# Substitutions in a nanobody designed against a Pvc16 domain protein

The target was a Pvc16 N-terminal domain-containing protein from Cytophagales.

Target sequence: MVHEAIEFLKTALNNYLLQKIPDSTVTAPRVDYPKIDTDPPVFNLRTVNLMLINLEEERVLRPADPYAQVSSDGTHGSVSPPLSVILTLLFSAKFTDYQAALKHLSYTMQFFQSNHLFTPEDFPGMPDGIDKLTVEFQSLNNAQKNEIWSSLKVAYLPSVVYKLRMLVYQEDSTSSDTLVTQTSNQNTLLR

Starting nanobody, numbered sequentially along the chain: QVQLVESGGGSVQAGGSLRLSCAASGNTFFIYAMGWFRQAPGKEREGVAALKASDGKTYYADSVKGRFTVSLDNAKNTVYLQMNSLKPEDTALYYCAASEKYLYDGFLPPESYNYWGQGTQVTVSA

In silico complex, binder last:
Amino acid sequence: MVHEAIEFLKTALNNYLLQKIPDSTVTAPRVDYPKIDTDPPVFNLRTVNLMLINLEEERVLRPADPYAQVSSDGTHGSVSPPLSVILTLLFSAKFTDYQAALKHLSYTMQFFQSNHLFTPEDFPGMPDGIDKLTVEFQSLNNAQKNEIWSSLKVAYLPSVVYKLRMLVYQEDSTSSDTLVTQTSNQNTLLR
Amino acid sequence: QVQLVESGGGSVQAGGSLRLSCAASGNTFFIYAMGWFRQAPGKEREGVAALKASDGKTYYADSVKGRFTVSLDNAKNTVYLQMNSLKPEDTALYYCAASEKYLYDGFLPPESYNYWGQGTQVTVSA
Repeated sequence: MVHEAIEFLKTALNNYLLQKIPDSTVTAPRVDYPKIDTDPPVFNLRTVNLMLINLEEERVLRPADPYAQVSSDGTHGSVSPPLSVILTLLFSAKFTDYQAALKHLSYTMQFFQSNHLFTPEDFPGMPDGIDKLTVEFQSLNNAQKNEIWSSLKVAYLPSVVYKLRMLVYQEDSTSSDTLVTQTSNQNTLLR
Repeated sequence: QVQLVESGGGSVQAGGSLRLSCAASGNTFFIYAMGWFRQAPGKEREGVAALKASDGKTYYADSVKGRFTVSLDNAKNTVYLQMNSLKPEDTALYYCAASEKYLYDGFLPPESYNYWGQGTQVTVSA
């Protein structure tokens, strides 16, 4: 789940940056994970480094209002409330040319401006068991930025933070998928 | 959506070489794998080579290992299949395919590929 969702977005952003900022002399990934086998971690040069810095479960509201917080898709959760997982992702650009770092962050922001809502219907590459992914820019104040970079013990890099919210079915039921498909597309006849 | 157009097919004598190209157009940012398939007359379509977008890893059928090489040109959004030391048994209609499915491991089954090209004929004379 978690690693699959992150890989899904990492690969897509990597493809996007390679196409928008081509460099035929470079074969290394444009988006990659830092090396964490040391303390502090080692960020890759010429790379937008992607790190998971927080993971939390979003608390489900009381059952009296099972659809309260939702999108129109709340209907598919009527049998069992979906689990919501929030991933806080740090994208840090490490380049010898500071303008190149800013350029990569700008395109990262443009990518997520255009690609911030994912469903299996629209994106077949979505990992199994994830009903919905949303990606939202996380504004940080100076104290929050200081906490992140202080805990990493690494010199500040230009960076952006996004929250990835995953809606996950707790009861992995093929009959639930079948009911949703049959209910939404065909009341009885289009079988 | 994604459109795939193959080129570079043709006739060649045994021991020769050909380079197939597959130009992809449309929204390719969510393509997680590319593959080459072939179908000889009277045979089932079989996987030839694959490239996994997440790590750049390449995979080959045993019958073509060491002779065929798949590569990607991101700037041109084009996948290549370099075919060396061609044999008459390599005669087939060659297809490029692309997958939007996220996959963890090696070879991708044909049913995991969402987009297919029209195919390009490769004929190898004895």

All structures and binding outcomes described here were predicted by computation, and none was measured.

## Y32D

The first variant carried Y32D in CDR1. In the starting design, which served as the template, Y32 lay against target helix residues F8 and T11 and hydrogen-bonded to the F8 backbone. Predicted affinity was much lower, and no reliable complex emerged. Aspartate probably could not replace the ring's packing, and it would bring a negative charge near target E7.

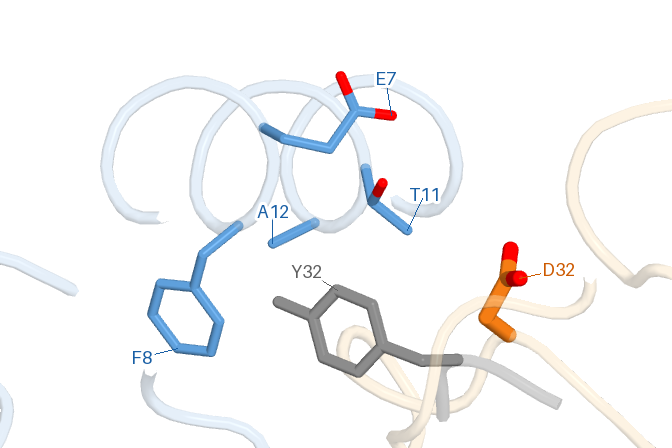
Y32D is shown with target E7, F8, T11 and A12, with the old side chain in gray, the new one in orange and target residues in blue. Only one of the repeated predictions is pictured each time, with dashes for its possible hydrogen bonds; some don't hold up in repeat predictions, and the text doesn't count them.

## S54K

S54K replaced a CDR2 serine that only grazed target E7, K10 and T11. The variant had lower predicted affinity. K54 formed a salt bridge with target E7, but the nanobody shifted, and binder E100 lost its packing on target P124 while Y104 lost its hydrogen bond to target E4. Accommodating the long side chain apparently cost more than the ion pair returned.

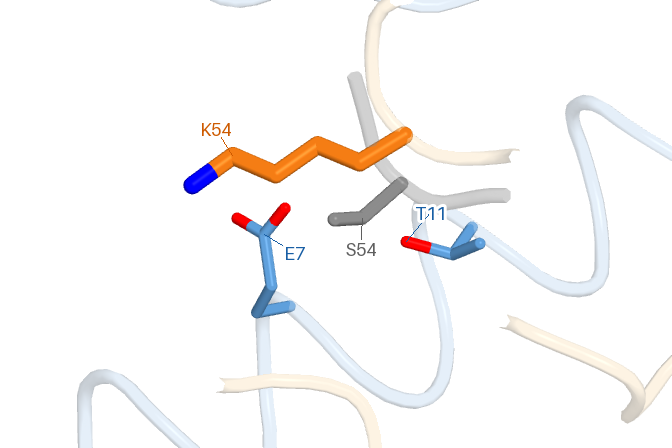
S54K is shown with target E7 and T11.

## T28Q, F30Y, I31L and N114M

This variant combined T28Q, F30Y and I31L in CDR1 with N114M in CDR3. F30 had nestled among target F8, A12, F111, N115, F118 and F123. The I31 backbone had hydrogen-bonded to target N15, T28 had brushed target N15 and Q19, and N114 had no consistent partner.

Predicted affinity fell sharply, and the nanobody could not be placed with confidence. Disturbance of the pocket around F30 was a plausible cause, although this variant could not separate the substitutions.

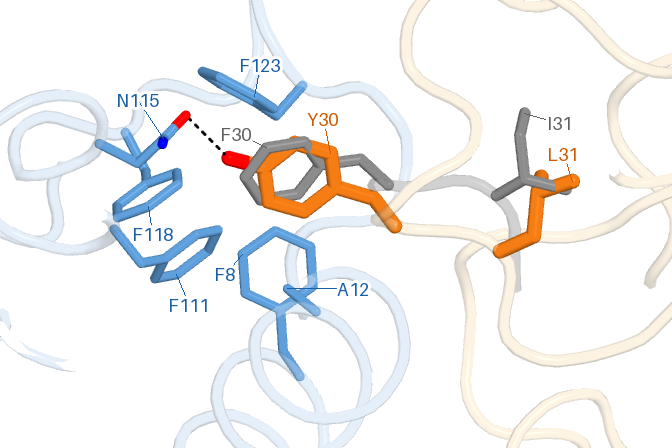
F30Y and I31L are shown with target F8, A12, F111, N115, F118 and F123.

## K101M

K101M altered a CDR3 lysine in marginal contact with the target loop at P124 and G125. The result was a much lower predicted affinity, with no dependable binding orientation. Such light contacts did not explain the loss. Methionine is similar in length but uncharged, suggesting that the positive charge mattered.

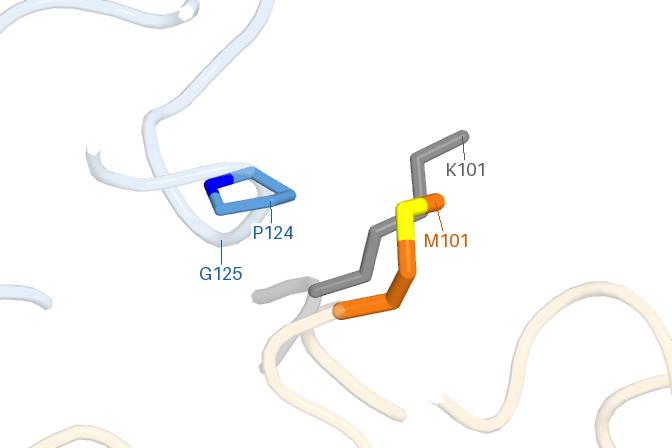
K101M is shown with target P124 and G125.

## N114H

N114H changed the CDR3 asparagine that had no regular contact with the target. Predicted affinity was essentially unchanged, and the template was kept. H114 reached target P124, and binder S54 gained a backbone hydrogen bond to target N14. However, hydrogen bonds from binder E100 to target G125 and from Y104 to target E4 disappeared, so gains and losses may have cancelled.

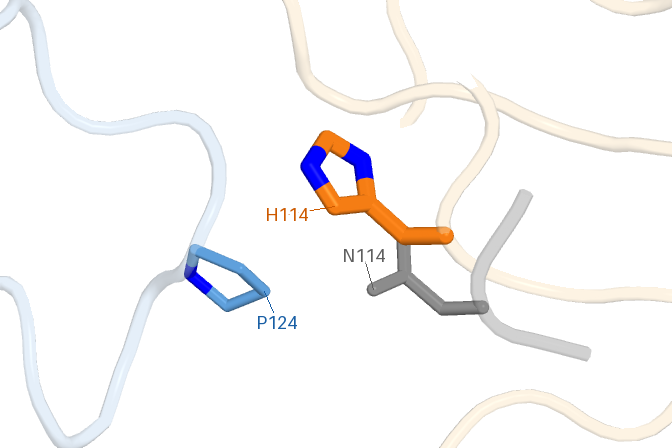
N114H is shown with target P124.

## F29L, F30I, K101L and Y104F

F29L and F30I in CDR1 were combined with K101L and Y104F in CDR3. F29 had rested on target Y16 and Q19, with a backbone hydrogen bond to target N15, and F30 had occupied the aromatic pocket. K101 had skimmed target P124 and G125, while Y104 had packed against and hydrogen-bonded to target E4.

Predicted affinity was far lower, and the modelled arrangement was unreliable. Removing the F30 ring or the K101 charge could have accounted for this, but no single cause was isolated.

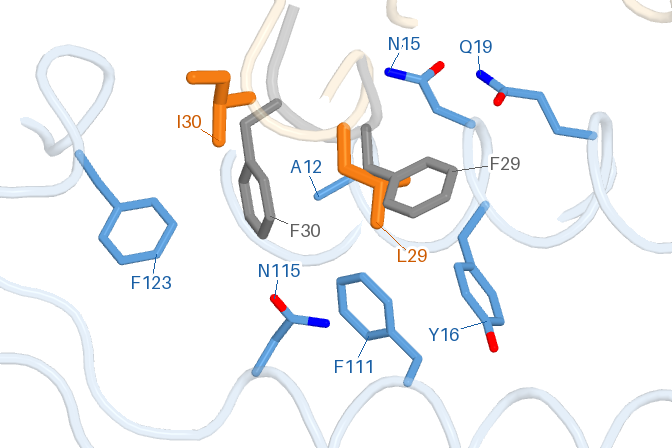
F30I and F29L, overlaid on the template's pose, are shown with target A12, N15, Y16, Q19, F111, N115 and F123.

## F29S, S54G, E100D and S112G

The next variant carried F29S, S54G, E100D and S112G. In the template, F29 contacted target N15, Y16 and Q19, and S54 lay lightly against target E7, K10 and T11. In CDR3, E100 packed on target P124 and shared a backbone hydrogen bond with target G125, whereas S112 had no stable contact.

Together they lowered predicted affinity and left the binding mode uncertain. Every side chain became smaller, so lost packing, perhaps at position 29, and extra flexibility from the glycines were both possible reasons.

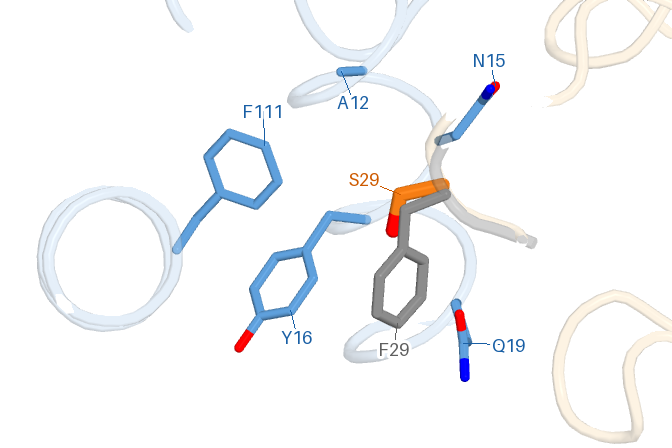
F29S is shown with target A12, N15, Y16, Q19 and F111.

## Y102V

Y102V replaced a CDR3 tyrosine that leaned on target E7. Predicted affinity stayed about level, and the substitution was not adopted. V102 kept only a faint contact with E7, implying that the ring contributed little in this template.

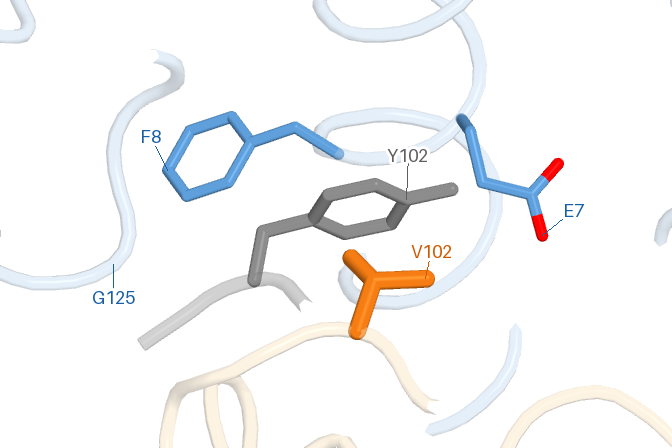
Y102V is shown with target E7, F8 and G125.

## Y32H

Y32H put histidine in place of the tyrosine that packed on target F8 and T11 and bonded to the F8 backbone. A large drop in predicted affinity followed, without a credible docked structure. Taken with Y32D, this suggested that a smaller polar group, even an aromatic one, could not match tyrosine's reach and packing against the helix.

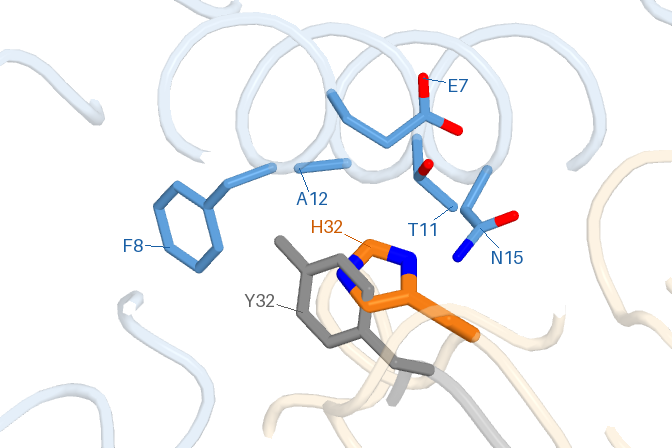
Y32H is shown with target E7, F8, T11, A12 and N15.

## K101Y

K101Y placed an aromatic ring where lysine had lightly touched target P124 and G125. Predicted affinity was again much lower, and the complex was poorly defined. Neither a flexible nor an aromatic neutral side chain had replaced lysine successfully, which strengthened the inference that its charge was needed.

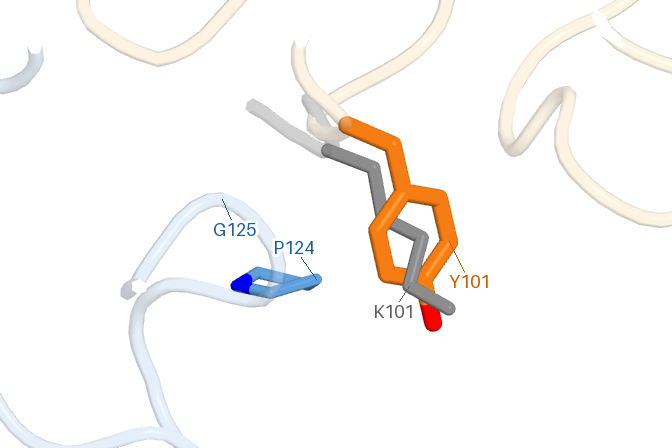
K101Y, overlaid on the template's pose, is shown with target P124 and G125.

## F30Y

F30Y was tested alone, adding a hydroxyl to the ring surrounded by target F8, A12, F111, N115, F118 and F123. This was enough to make predicted affinity far lower, and no trustworthy pose was obtained. The mostly nonpolar pocket probably had little room for a polar extension. The substitution could therefore have accounted for the loss in the earlier combination that contained it.

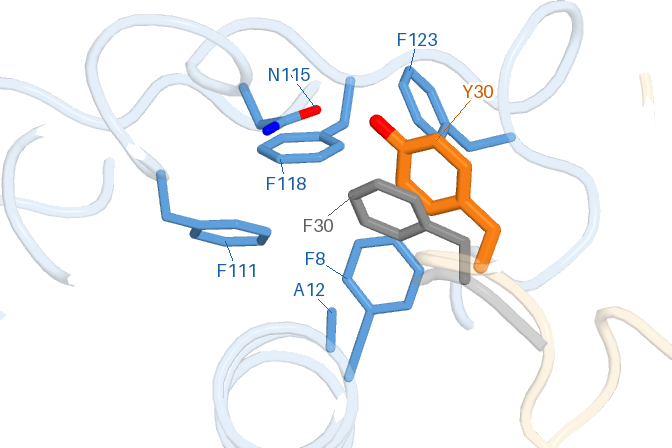
F30Y, overlaid on the template's pose, is shown with target F8, A12, F111, N115, F118 and F123.

## N114T

N114T introduced threonine where the CDR3 asparagine had no lasting contact with the target. Predicted affinity was higher, and this variant became the template. T114 made no persistent contact either, so the interface did not explain the gain. The branched side chain may have influenced the conformation at the base of CDR3.

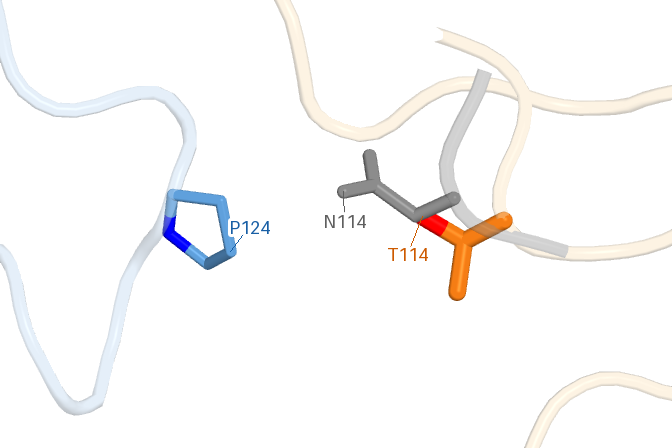
N114T is shown with target P124.

## F29I, E100Q, Y104D and S112K

F29I, E100Q, Y104D and S112K were added to the N114T template. F29 had contacted target N15, Y16 and Q19, E100 had engaged target P124 and G125, and Y104 had hydrogen-bonded to target E4. S112 had no regular partner. Predicted affinity rose, and all four substitutions were carried forward.

The nanobody settled into a shifted position. I29 kept the backbone hydrogen bond to target N15 and packed against target N15, Y16 and F111. Q100 only grazed the target loop, and neither D104 nor K112 made a steady contact. Binder Y32 gained packing on target E7, K52 formed a salt bridge with the same glutamate, and N77 hydrogen-bonded to target Q19. Meanwhile, F30 drew away from target F111 and N115, and Y32 lost its bond to the target F8 backbone. The new seating probably suited the helical face better, though no individual substitution could be credited.

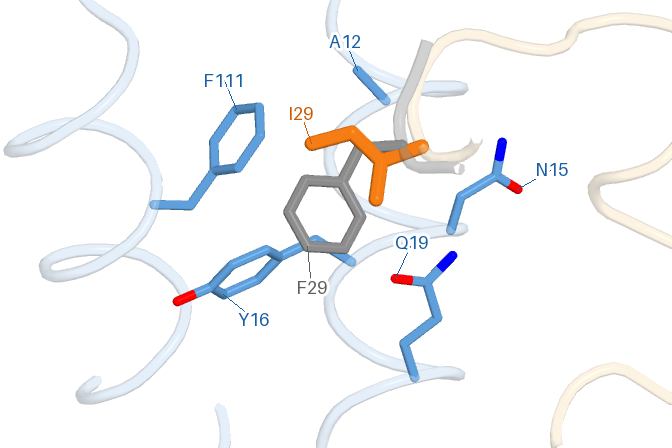
F29I is shown with target A12, N15, Y16, Q19 and F111.

## P109L

P109L replaced a CDR3 proline that did not consistently touch the target. The variant showed higher predicted affinity and took over as the template. L109 also stayed clear of the target, but binder Y32 gained a hydrogen bond to target E7, and A53 and S54 gained backbone hydrogen bonds to target N14 and K10, respectively. The salt bridge from binder K52 to target E7 was lost. The effect was presumably indirect, with release of proline's backbone constraint letting the loops adjust.

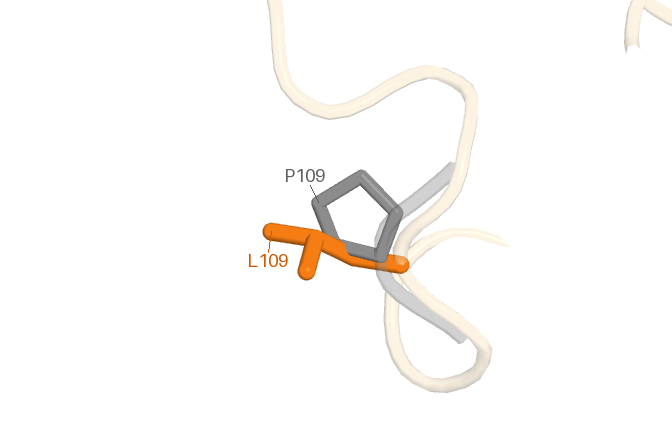
P109L is shown with no target residue near enough to be drawn.

## K101D

K101D reversed the charge of a lysine that, in this template, formed a salt bridge with target D128 and a hydrogen bond to the target M126 backbone. Predicted affinity dropped steeply. D101 lost both interactions and only brushed target P124 and G125. A short acidic side chain would be unable to donate that hydrogen bond and would likely be repelled by D128, consistent with the earlier losses on removing lysine.

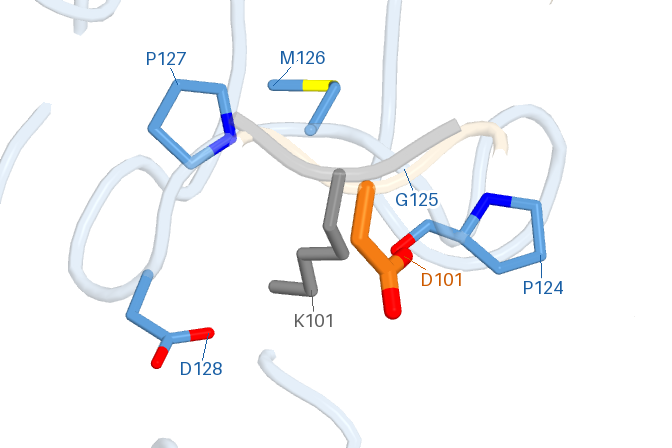
K101D is shown with target P124, G125, M126, P127 and D128.

## F30Y, Y32W, K101Q and Y102L

This variant combined F30Y, Y32W, K101Q and Y102L. In the template, F30 packed among target F8, A12, F118 and F123, and Y32 lay against target E7 and T11, hydrogen-bonding to E7. K101 engaged target M126 and D128, and Y102 covered target H3, E4 and E7. Predicted affinity was much lower, so the template was retained.

Y30 found a hydrogen bond to target N115 but lost contact with F8. W32 packed on target F8 and T11 without bonding to E7, Q101 scarcely reached target G125, and L102 moved onto target F8. The backbone hydrogen bonds of binder A53 and S54 also disappeared. Earlier single substitutions made positions 30 and 101 likely contributors, but the shares could not be separated.

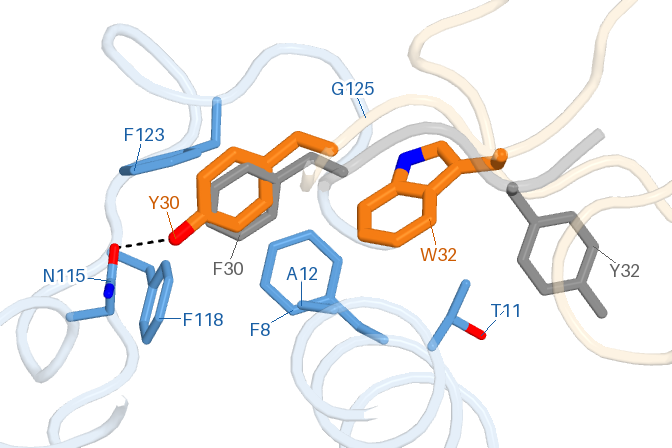
F30Y and Y32W are shown with target F8, T11, A12, N115, F118, F123 and G125.

## Final design and interface preferences

The best design carried F29I, E100Q, Y104D, P109L, S112K and N114T. Its predicted affinity was much higher than that of the starting nanobody, and its interface was modelled with confidence.

Final sequence: QVQLVESGGGSVQAGGSLRLSCAASGNTIFIYAMGWFRQAPGKEREGVAALKASDGKTYYADSVKGRFTVSLDNAKNTVYLQMNSLKPEDTALYYCAASQKYLDDGFLLPEKYTYWGQGTQVTVSA

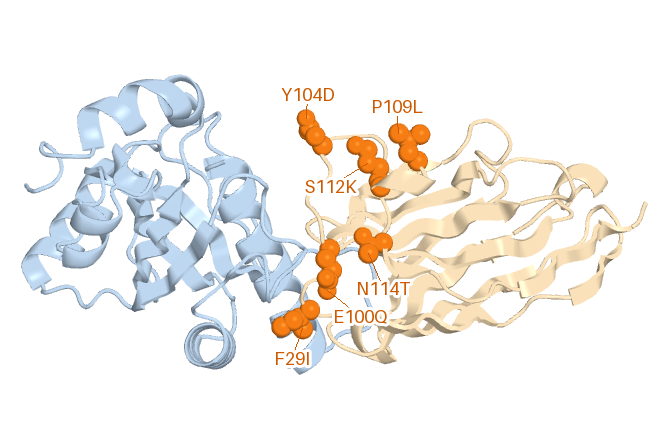
The whole final complex is shown with the target in pale blue, the binder in pale orange and side chains that differ from the start as orange spheres.

Binder positions 30, 32 and 101 carried the interface. The predictions favored phenylalanine at 30, in the pocket of target F8, A12, F118 and F123, and tyrosine at 32, packing on target T11 and hydrogen-bonding to E7. At 101 they favored lysine, whose long, positive side chain reached target D128 and the M126 backbone.

Around this core, hydrophobic isoleucine at binder position 29 fitted against target Y16 and F111, and the backbones of I29 and I31 bonded to target N15. Serine suited position 54, where CDR2 lay close to target E7, K10, T11 and N14. Binder T28 and framework N77 bonded to target Q19, and framework N74 packed on target L18. Binder Y102 covered target H3, E4 and E7, although valine had been tolerated there in the starting design.

Away from direct contact, the predictions favored leucine at binder position 109 and threonine at 114, possibly through loop shape. They argued against a hydroxyl on the ring at 30, smaller polar residues at 32, lysine at 54, and neutral or acidic replacements at 101.